Nanobody variants against S-adenosylmethionine decarboxylase proenzyme

The target is S-adenosylmethionine decarboxylase proenzyme: MKSLGRHIIAEFYDCNKEILDNVEAIEKSMKEAAYETGATLVNSSFHRFLPYGVSGVVVISESHLTIHTWPEYGYAAVDLFTCGDDVDPWKAFSYLKKILKSQRVHVVEHLRGKYDEIGIPENSPHKMEV

The starting nanobody, numbered sequentially along its chain: QLQLVETGGGLVKPGGSLRLSCVVSGFSLRSVIMAWVRQAPGKELEWVSSIVAIIDETYYEDSVKGRFTISTDNAKNTLYLQMSSLKPEDTAVYYCARITAISRDYPLEIFHWGQGTQVTVSS

Modelled complex:
């Protein structure tokens, strides 16, 4: 089944609480996660909340990655949306599980922009090869 | 081309063991959620076990926990289900599948699956 992108929606439980409340660490980790997918970083924005928590987004040339942390619960909500055959969001997922020191996860993958739903022919004659 | 081929089914007595194998081609087992699902005669498809190989995590339906073990050999791109302490209620066609979610809290949705292998547990 062909689609424009792969979207992982992940729950990271029992994370290291100090890491989750550290906006610099979260920003660095999310940018490295984008690198792990094979995507090109375009821009990012990260915000620290009081009394706790970080929210942020990394825009990549193919899509975006997002995070929101609840350090008080040791929990992070993460979206890893990537497009393109050379880009793998599961590498970002694996990297983030390690860095956040998450002990338990839940994950769902969705195919976004299924060709048959949006009207893209499977064998386009103008498909770029890179 | 994408292909999932299950083997290892057969007839076994209650309390016996079987090892199911699924050779996958067309995609890597590491960067997906893989599962064993089964269908008993006259019943709906039932999720049995899942693995997310890239993080080396496994998940089991309650009735098989402690009796079944899911694993992968990433070099051979092969998924396994080691079944022990088999019961008559385990009788089903077993399918290797790529699925959308690892949690039993989500409806079973399958991206790809194989032709299945029959497991029969009978005296």

All structures and binding outcomes here are computed predictions, with no laboratory measurement behind them.

What does Ser103Gly, in the binder's CDR3, do to the starting design?

Prediction: The modelled interface is essentially unchanged. Serine rests against target His106, whereas glycine only grazes it, so this contact seems to count for little. The starting sequence remains the working design.

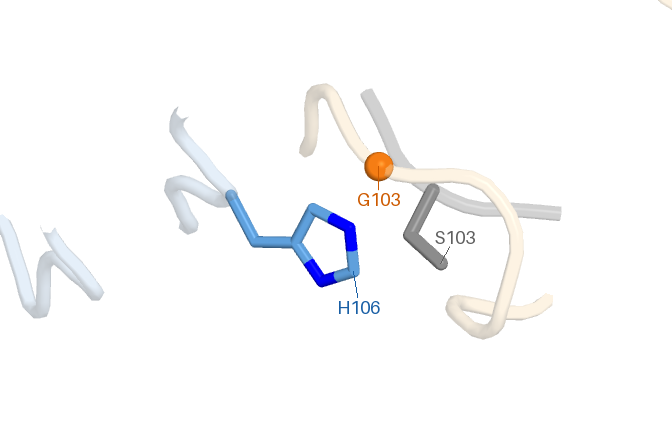
Ser103Gly beside target His106, with the old side chain in gray, the new residue in orange and the target in blue. Dashes in these pictures mark polar contacts in a single prediction; the text goes by what most predictions agree on, which may be fewer bonds.

How does the variant Val52Ile + Phe111Tyr, in CDR2 and CDR3, compare?

Prediction: The modelled interface improves, and both swaps enter the working design. Ile52 lies against target Trp90 as valine did, although binder Ser31 stops packing there. Tyr111 keeps the ring's contact with target Leu111 and adds a hydrogen bond to the backbone of target Glu109. Its hydroxyl is a plausible source of the gain, but the larger isoleucine may also contribute.

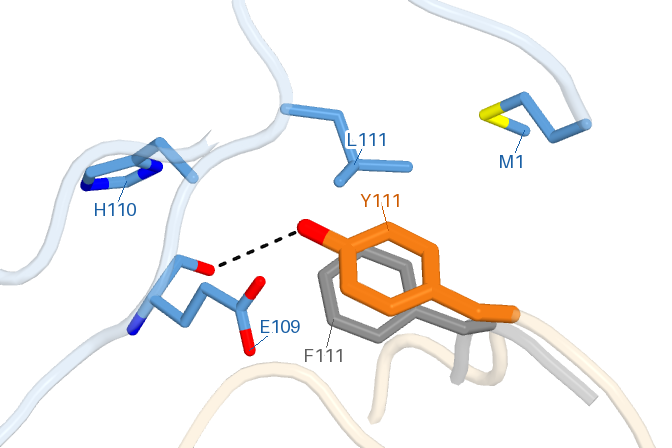
Phe111Tyr with target Met1, Glu109, His110 and Leu111.

What follows from Val32Phe + Ile54Leu, in CDR1 and CDR2?

Prediction: The modelled interface deteriorates sharply. In the working design, Val32 only brushes target Arg6 and Trp90, while Ile54 sits on a target helix at Trp90, Lys91 and Ser94. The variant cannot be placed reliably, so no contacts reveal whether the bulky ring or leucine's different branching is responsible.

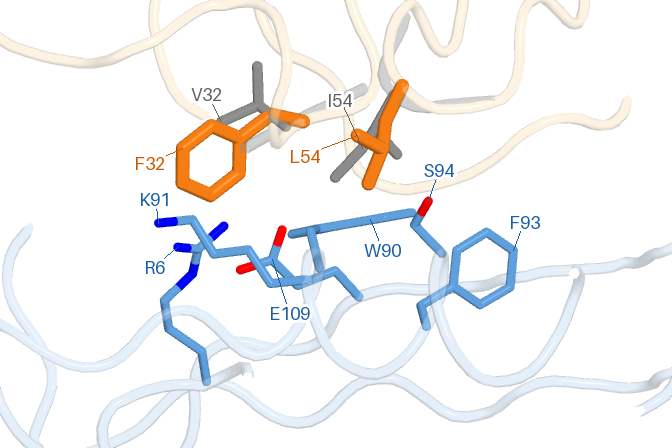
Val32Phe + Ile54Leu laid onto the earlier design's pose, near target Arg6, Trp90, Lys91 and Ser94.

How does the binder fare with Ser31Asn + Ile55Asn, also in CDR1 and CDR2?

Prediction: There is a large deterioration in the modelled interface, and the binding position becomes uncertain. Ser31 had hydrogen-bonded to target Asp88 and, through its backbone, to Arg6 and Trp90. Ile55 had covered target Phe93, Ser94 and Lys97. An amide may be too large for the first site or too polar for the second.

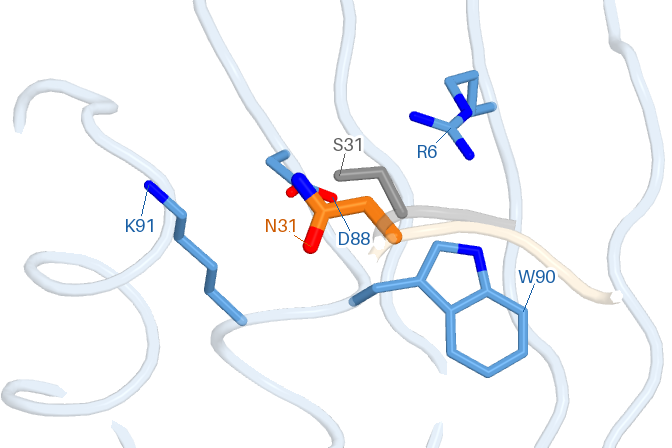
Ser31Asn laid onto the earlier design's pose, with target Arg6, Asp88, Trp90 and Lys91.

What happens with Ser31Trp + Ala101Trp, in CDR1 and CDR3?

Prediction: The modelled interface deteriorates severely, leaving no dependable pose. Both original residues are small and sit directly on the target, Ser31 among its hydrogen-bond partners and Ala101 against Val108 on a target strand. One or both sites probably lack room for an indole ring.

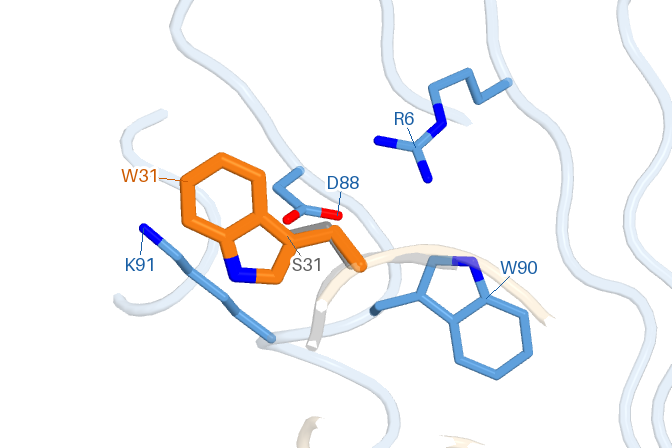
Ser31Trp with target Arg6, Asp88, Trp90 and Lys91.

What is the effect of Ala101Thr + Tyr111His, both in CDR3?

Prediction: This pair makes the modelled interface deteriorate. Thr101 still touches target Val108 and gains a hydrogen bond to the backbone of Val107. His111 rests on target Glu109 and Leu111 but lacks tyrosine's bond to the Glu109 backbone, perhaps because it is shorter. That loss may outweigh the new bond, though threonine could carry its own cost.

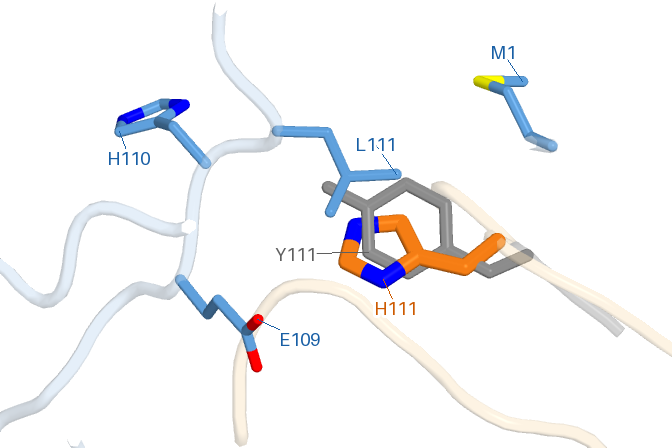
Tyr111His with target Met1, Glu109, His110 and Leu111.

What does Ser31Thr do alone?

Prediction: The modelled interface deteriorates greatly. Threonine keeps the backbone hydrogen bond to target Arg6, but loses the one to Trp90 and touches Asp88 without bonding to it. Both side chains carry a hydroxyl, so the added methyl group likely disturbs a close polar fit.

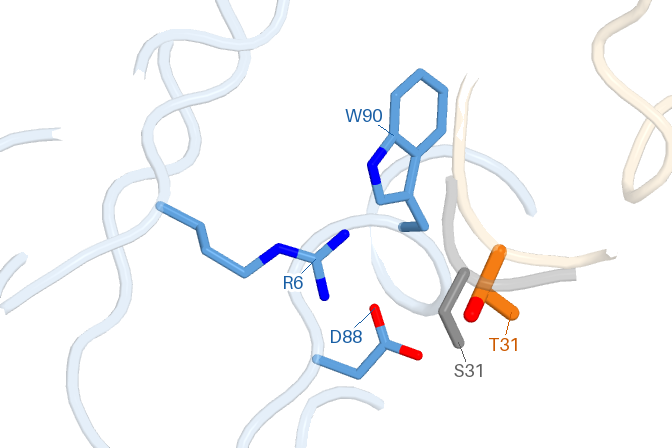
Ser31Thr with target Arg6, Asp88 and Trp90.

What does Thr100Ala, in CDR3, do alone?

Prediction: The modelled interface improves, and Ala100 joins the working design. With either residue, the binder's backbone hydrogen-bonds to the backbone of target Glu109, a pairing that does not need threonine's side chain. The unchanged contact leaves the gain unexplained.

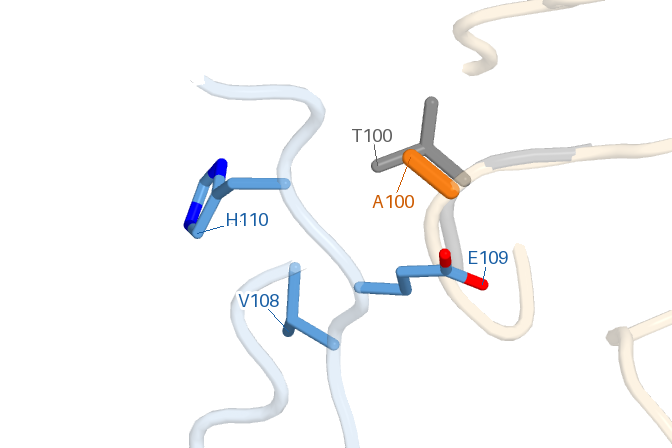
Thr100Ala beside target Val108, Glu109 and His110.

How does Glu57Tyr + Ala101Leu, in CDR2 and CDR3, turn out?

Prediction: The modelled interface deteriorates steeply. Glu57's salt bridge to target Lys97 disappears, and tyrosine instead lies against target Val105 and bonds to its backbone. Binder Tyr59 also bonds to that backbone, and Ile52 reaches target Val107. Leu101 stays on target Val108, but binder Tyr106 leaves it. The added contacts apparently cannot offset the lost charge pair, the extra bulk at 101, or both.

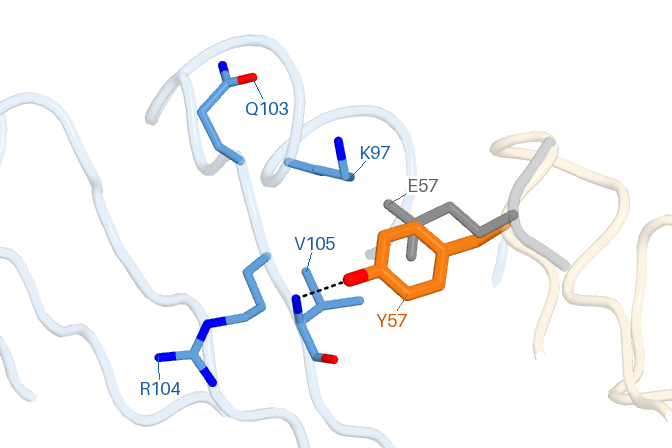
Glu57Tyr with target Lys97, Gln103, Arg104 and Val105.

What comes of Ile33Trp + Tyr111Trp, in CDR1 and CDR3?

Prediction: A major deterioration of the modelled interface follows, with no trustworthy placement of the binder. Ile33 had leaned on target Trp90, and Tyr111 had engaged target Glu109 and Leu111. Tryptophan is larger than either and lacks tyrosine's hydroxyl, so crowding and a lost hydrogen bond are both possible causes.

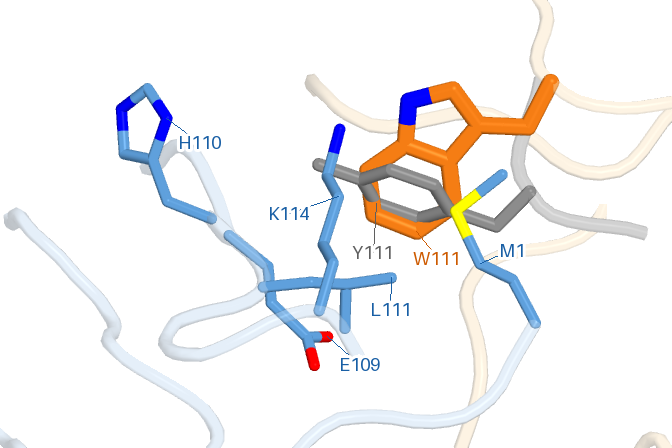
Tyr111Trp with target Met1, Glu109, His110, Leu111 and Lys114.

How does the working design respond to Ala101Val + Tyr111Leu?

Prediction: Its modelled interface deteriorates sharply. Leucine at binder position 111 finds no lasting contact, giving up both the hydrogen bond and the packing that tyrosine supplied. Val101 still meets target Val108, while binder Tyr106 no longer does. Leu101 came with the same loss, which suggests that a larger hydrophobic residue here can displace Tyr106.

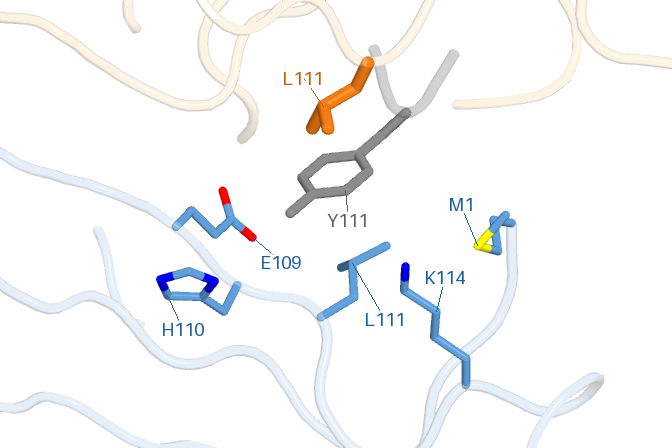
Tyr111Leu with target Met1, Glu109, His110, Leu111 and Lys114.

What about Ile54Asn + Ala101Val?

Prediction: The modelled interface deteriorates heavily. Asn54 trades isoleucine's packing on the helix for a hydrogen bond to target Asp88, and binder Ser31 loses its own bond to that residue. Binder Ile55 shifts from target Lys97 to Trp90. In CDR3, Val101 stays on target Val108, Ile102 gains a backbone bond to target Val107, and the binder's Glu109 loses a salt bridge to target Lys114. Poorer packing on the helix is a likely cause, but valine may share the blame.

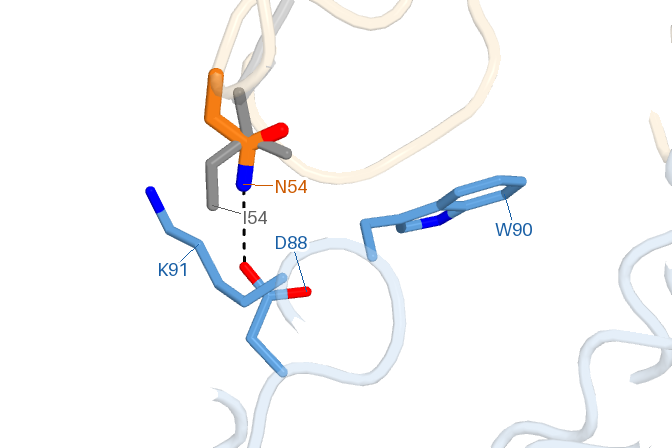
Ile54Asn with target Asp88, Trp90 and Lys91, the old binder laid onto the new pose.

What results from Ser103Gly + Glu109Gln, both in the binder's CDR3?

Prediction: With these swaps the modelled interface improves, and the working design takes both. Ser103 has no persistent target contact by this stage, and glycine only skims target His106. Gln109 gives up the salt bridge to target Lys114 and finds no stable partner. Meanwhile binder Ile102 gains packing and a backbone-to-backbone hydrogen bond with target Val107, so the loop may settle better along the strand. Ser103Gly alone was neutral in the starting design, which hints at a role for Gln109 or the combination without proving it.

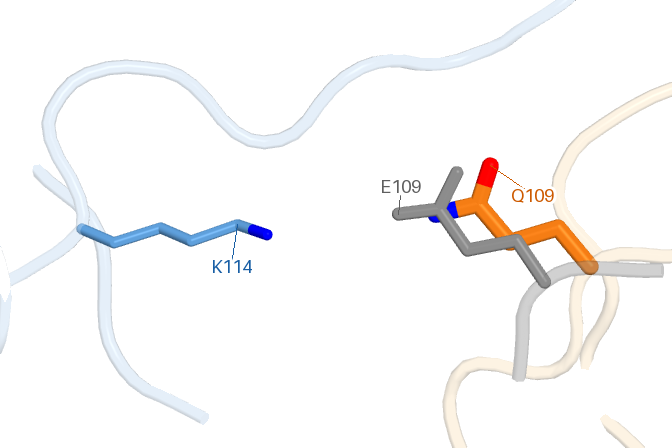
The binder's Glu109Gln with target Lys114.

How does Ser31Lys + Tyr111Ala compare with this working design?

Prediction: The modelled interface deteriorates drastically, and no convincing pose emerges. Alanine has neither the ring that met target Leu111 nor the hydroxyl that reached the target's Glu109 backbone. Lysine could in principle pair with target Asp88, but it may be too long for the site that serine occupies.

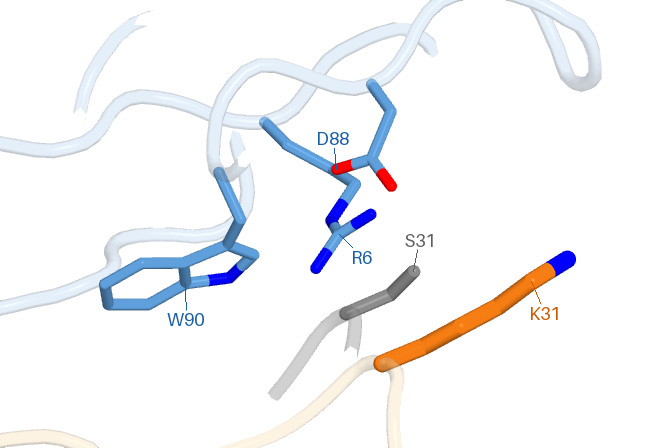
Ser31Lys with target Arg6, Asp88 and Trp90.

What does Ser31Thr do now that CDR3 has changed?

Prediction: The modelled interface deteriorates, though by less than with the same swap earlier. Both backbone hydrogen bonds, to target Arg6 and Trp90, survive this time, but the bond to Asp88 again gives way to simple contact. That shared loss suggests that serine's bond to Asp88 matters.

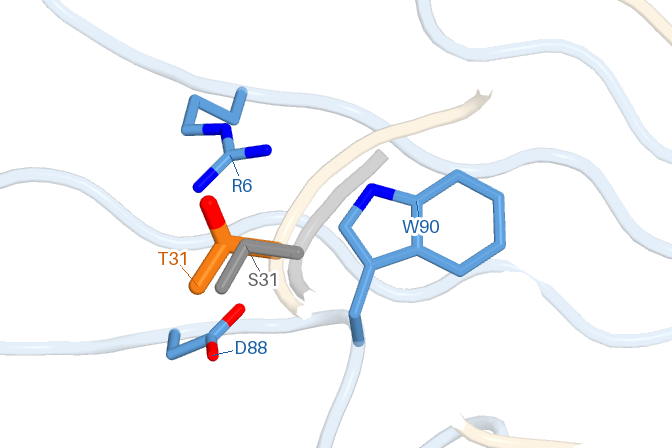
Ser31Thr beside target Arg6, Asp88 and Trp90.

What does Ile54Phe do in CDR2?

Prediction: This swap alone makes the modelled interface deteriorate severely, and the binder's position can no longer be assigned with confidence. Isoleucine had fitted against target Trp90, Lys91 and Ser94. Phenylalanine is also hydrophobic, so this patch of helix appears to select for size and shape as well.

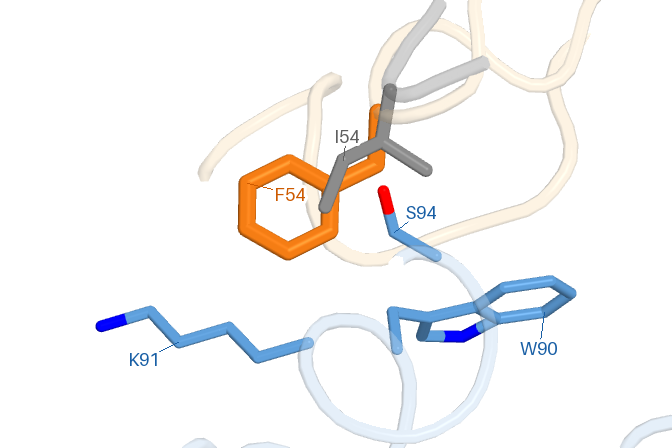
Ile54Phe with target Trp90, Lys91 and Ser94.

The best design overall carries Val52Ile + Thr100Ala + Ser103Gly + Glu109Gln + Phe111Tyr. Its modelled interface is confidently predicted and improves greatly on that of the start.

Its sequence is: QLQLVETGGGLVKPGGSLRLSCVVSGFSLRSVIMAWVRQAPGKELEWVSSIIAIIDETYYEDSVKGRFTISTDNAKNTLYLQMSSLKPEDTAVYYCARIAAIGRDYPLQIYHWGQGTQVTVSS

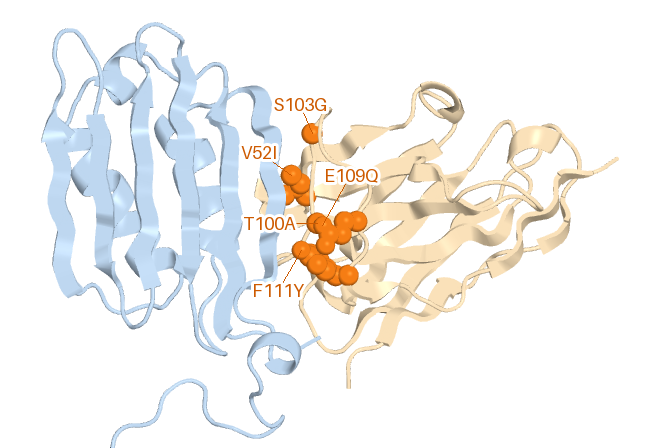
The whole final complex, with the target in pale blue, the binder in pale orange and the side chains that differ from the start as orange spheres.

On the target's helix, the predictions favor branched aliphatic side chains: binder Ile33, Ile52 and Ile54 around target Trp90, and Ile55 over Phe93, Ser94 and Lys97. Polar contacts flank this patch, with a small Ser31 bonding to target Asp88 and an acidic Glu57 pairing with target Lys97. The evidence is most direct for Ser31 and Ile54, where single swaps set the design back.

Along the target's strand, the predictions favor a CDR3 that pairs backbone to backbone, Ala100 with target Glu109 and Ile102 with target Val107. Binder Ala101 and Tyr106 share target Val108, Arg98 forms a salt bridge with target Glu109, and Tyr111 offers both a ring for target Leu111 and a hydroxyl for the strand's backbone. The salt bridge to target Lys114 appears dispensable.

The changes to avoid in these models are anything larger than serine at binder position 31 and phenylalanine at 54. Enlarging Val32, Ile33 or Ala101, making Ile54 or Ile55 polar, and replacing Glu57 or Tyr111 also look unfavorable, although that evidence comes only from paired swaps.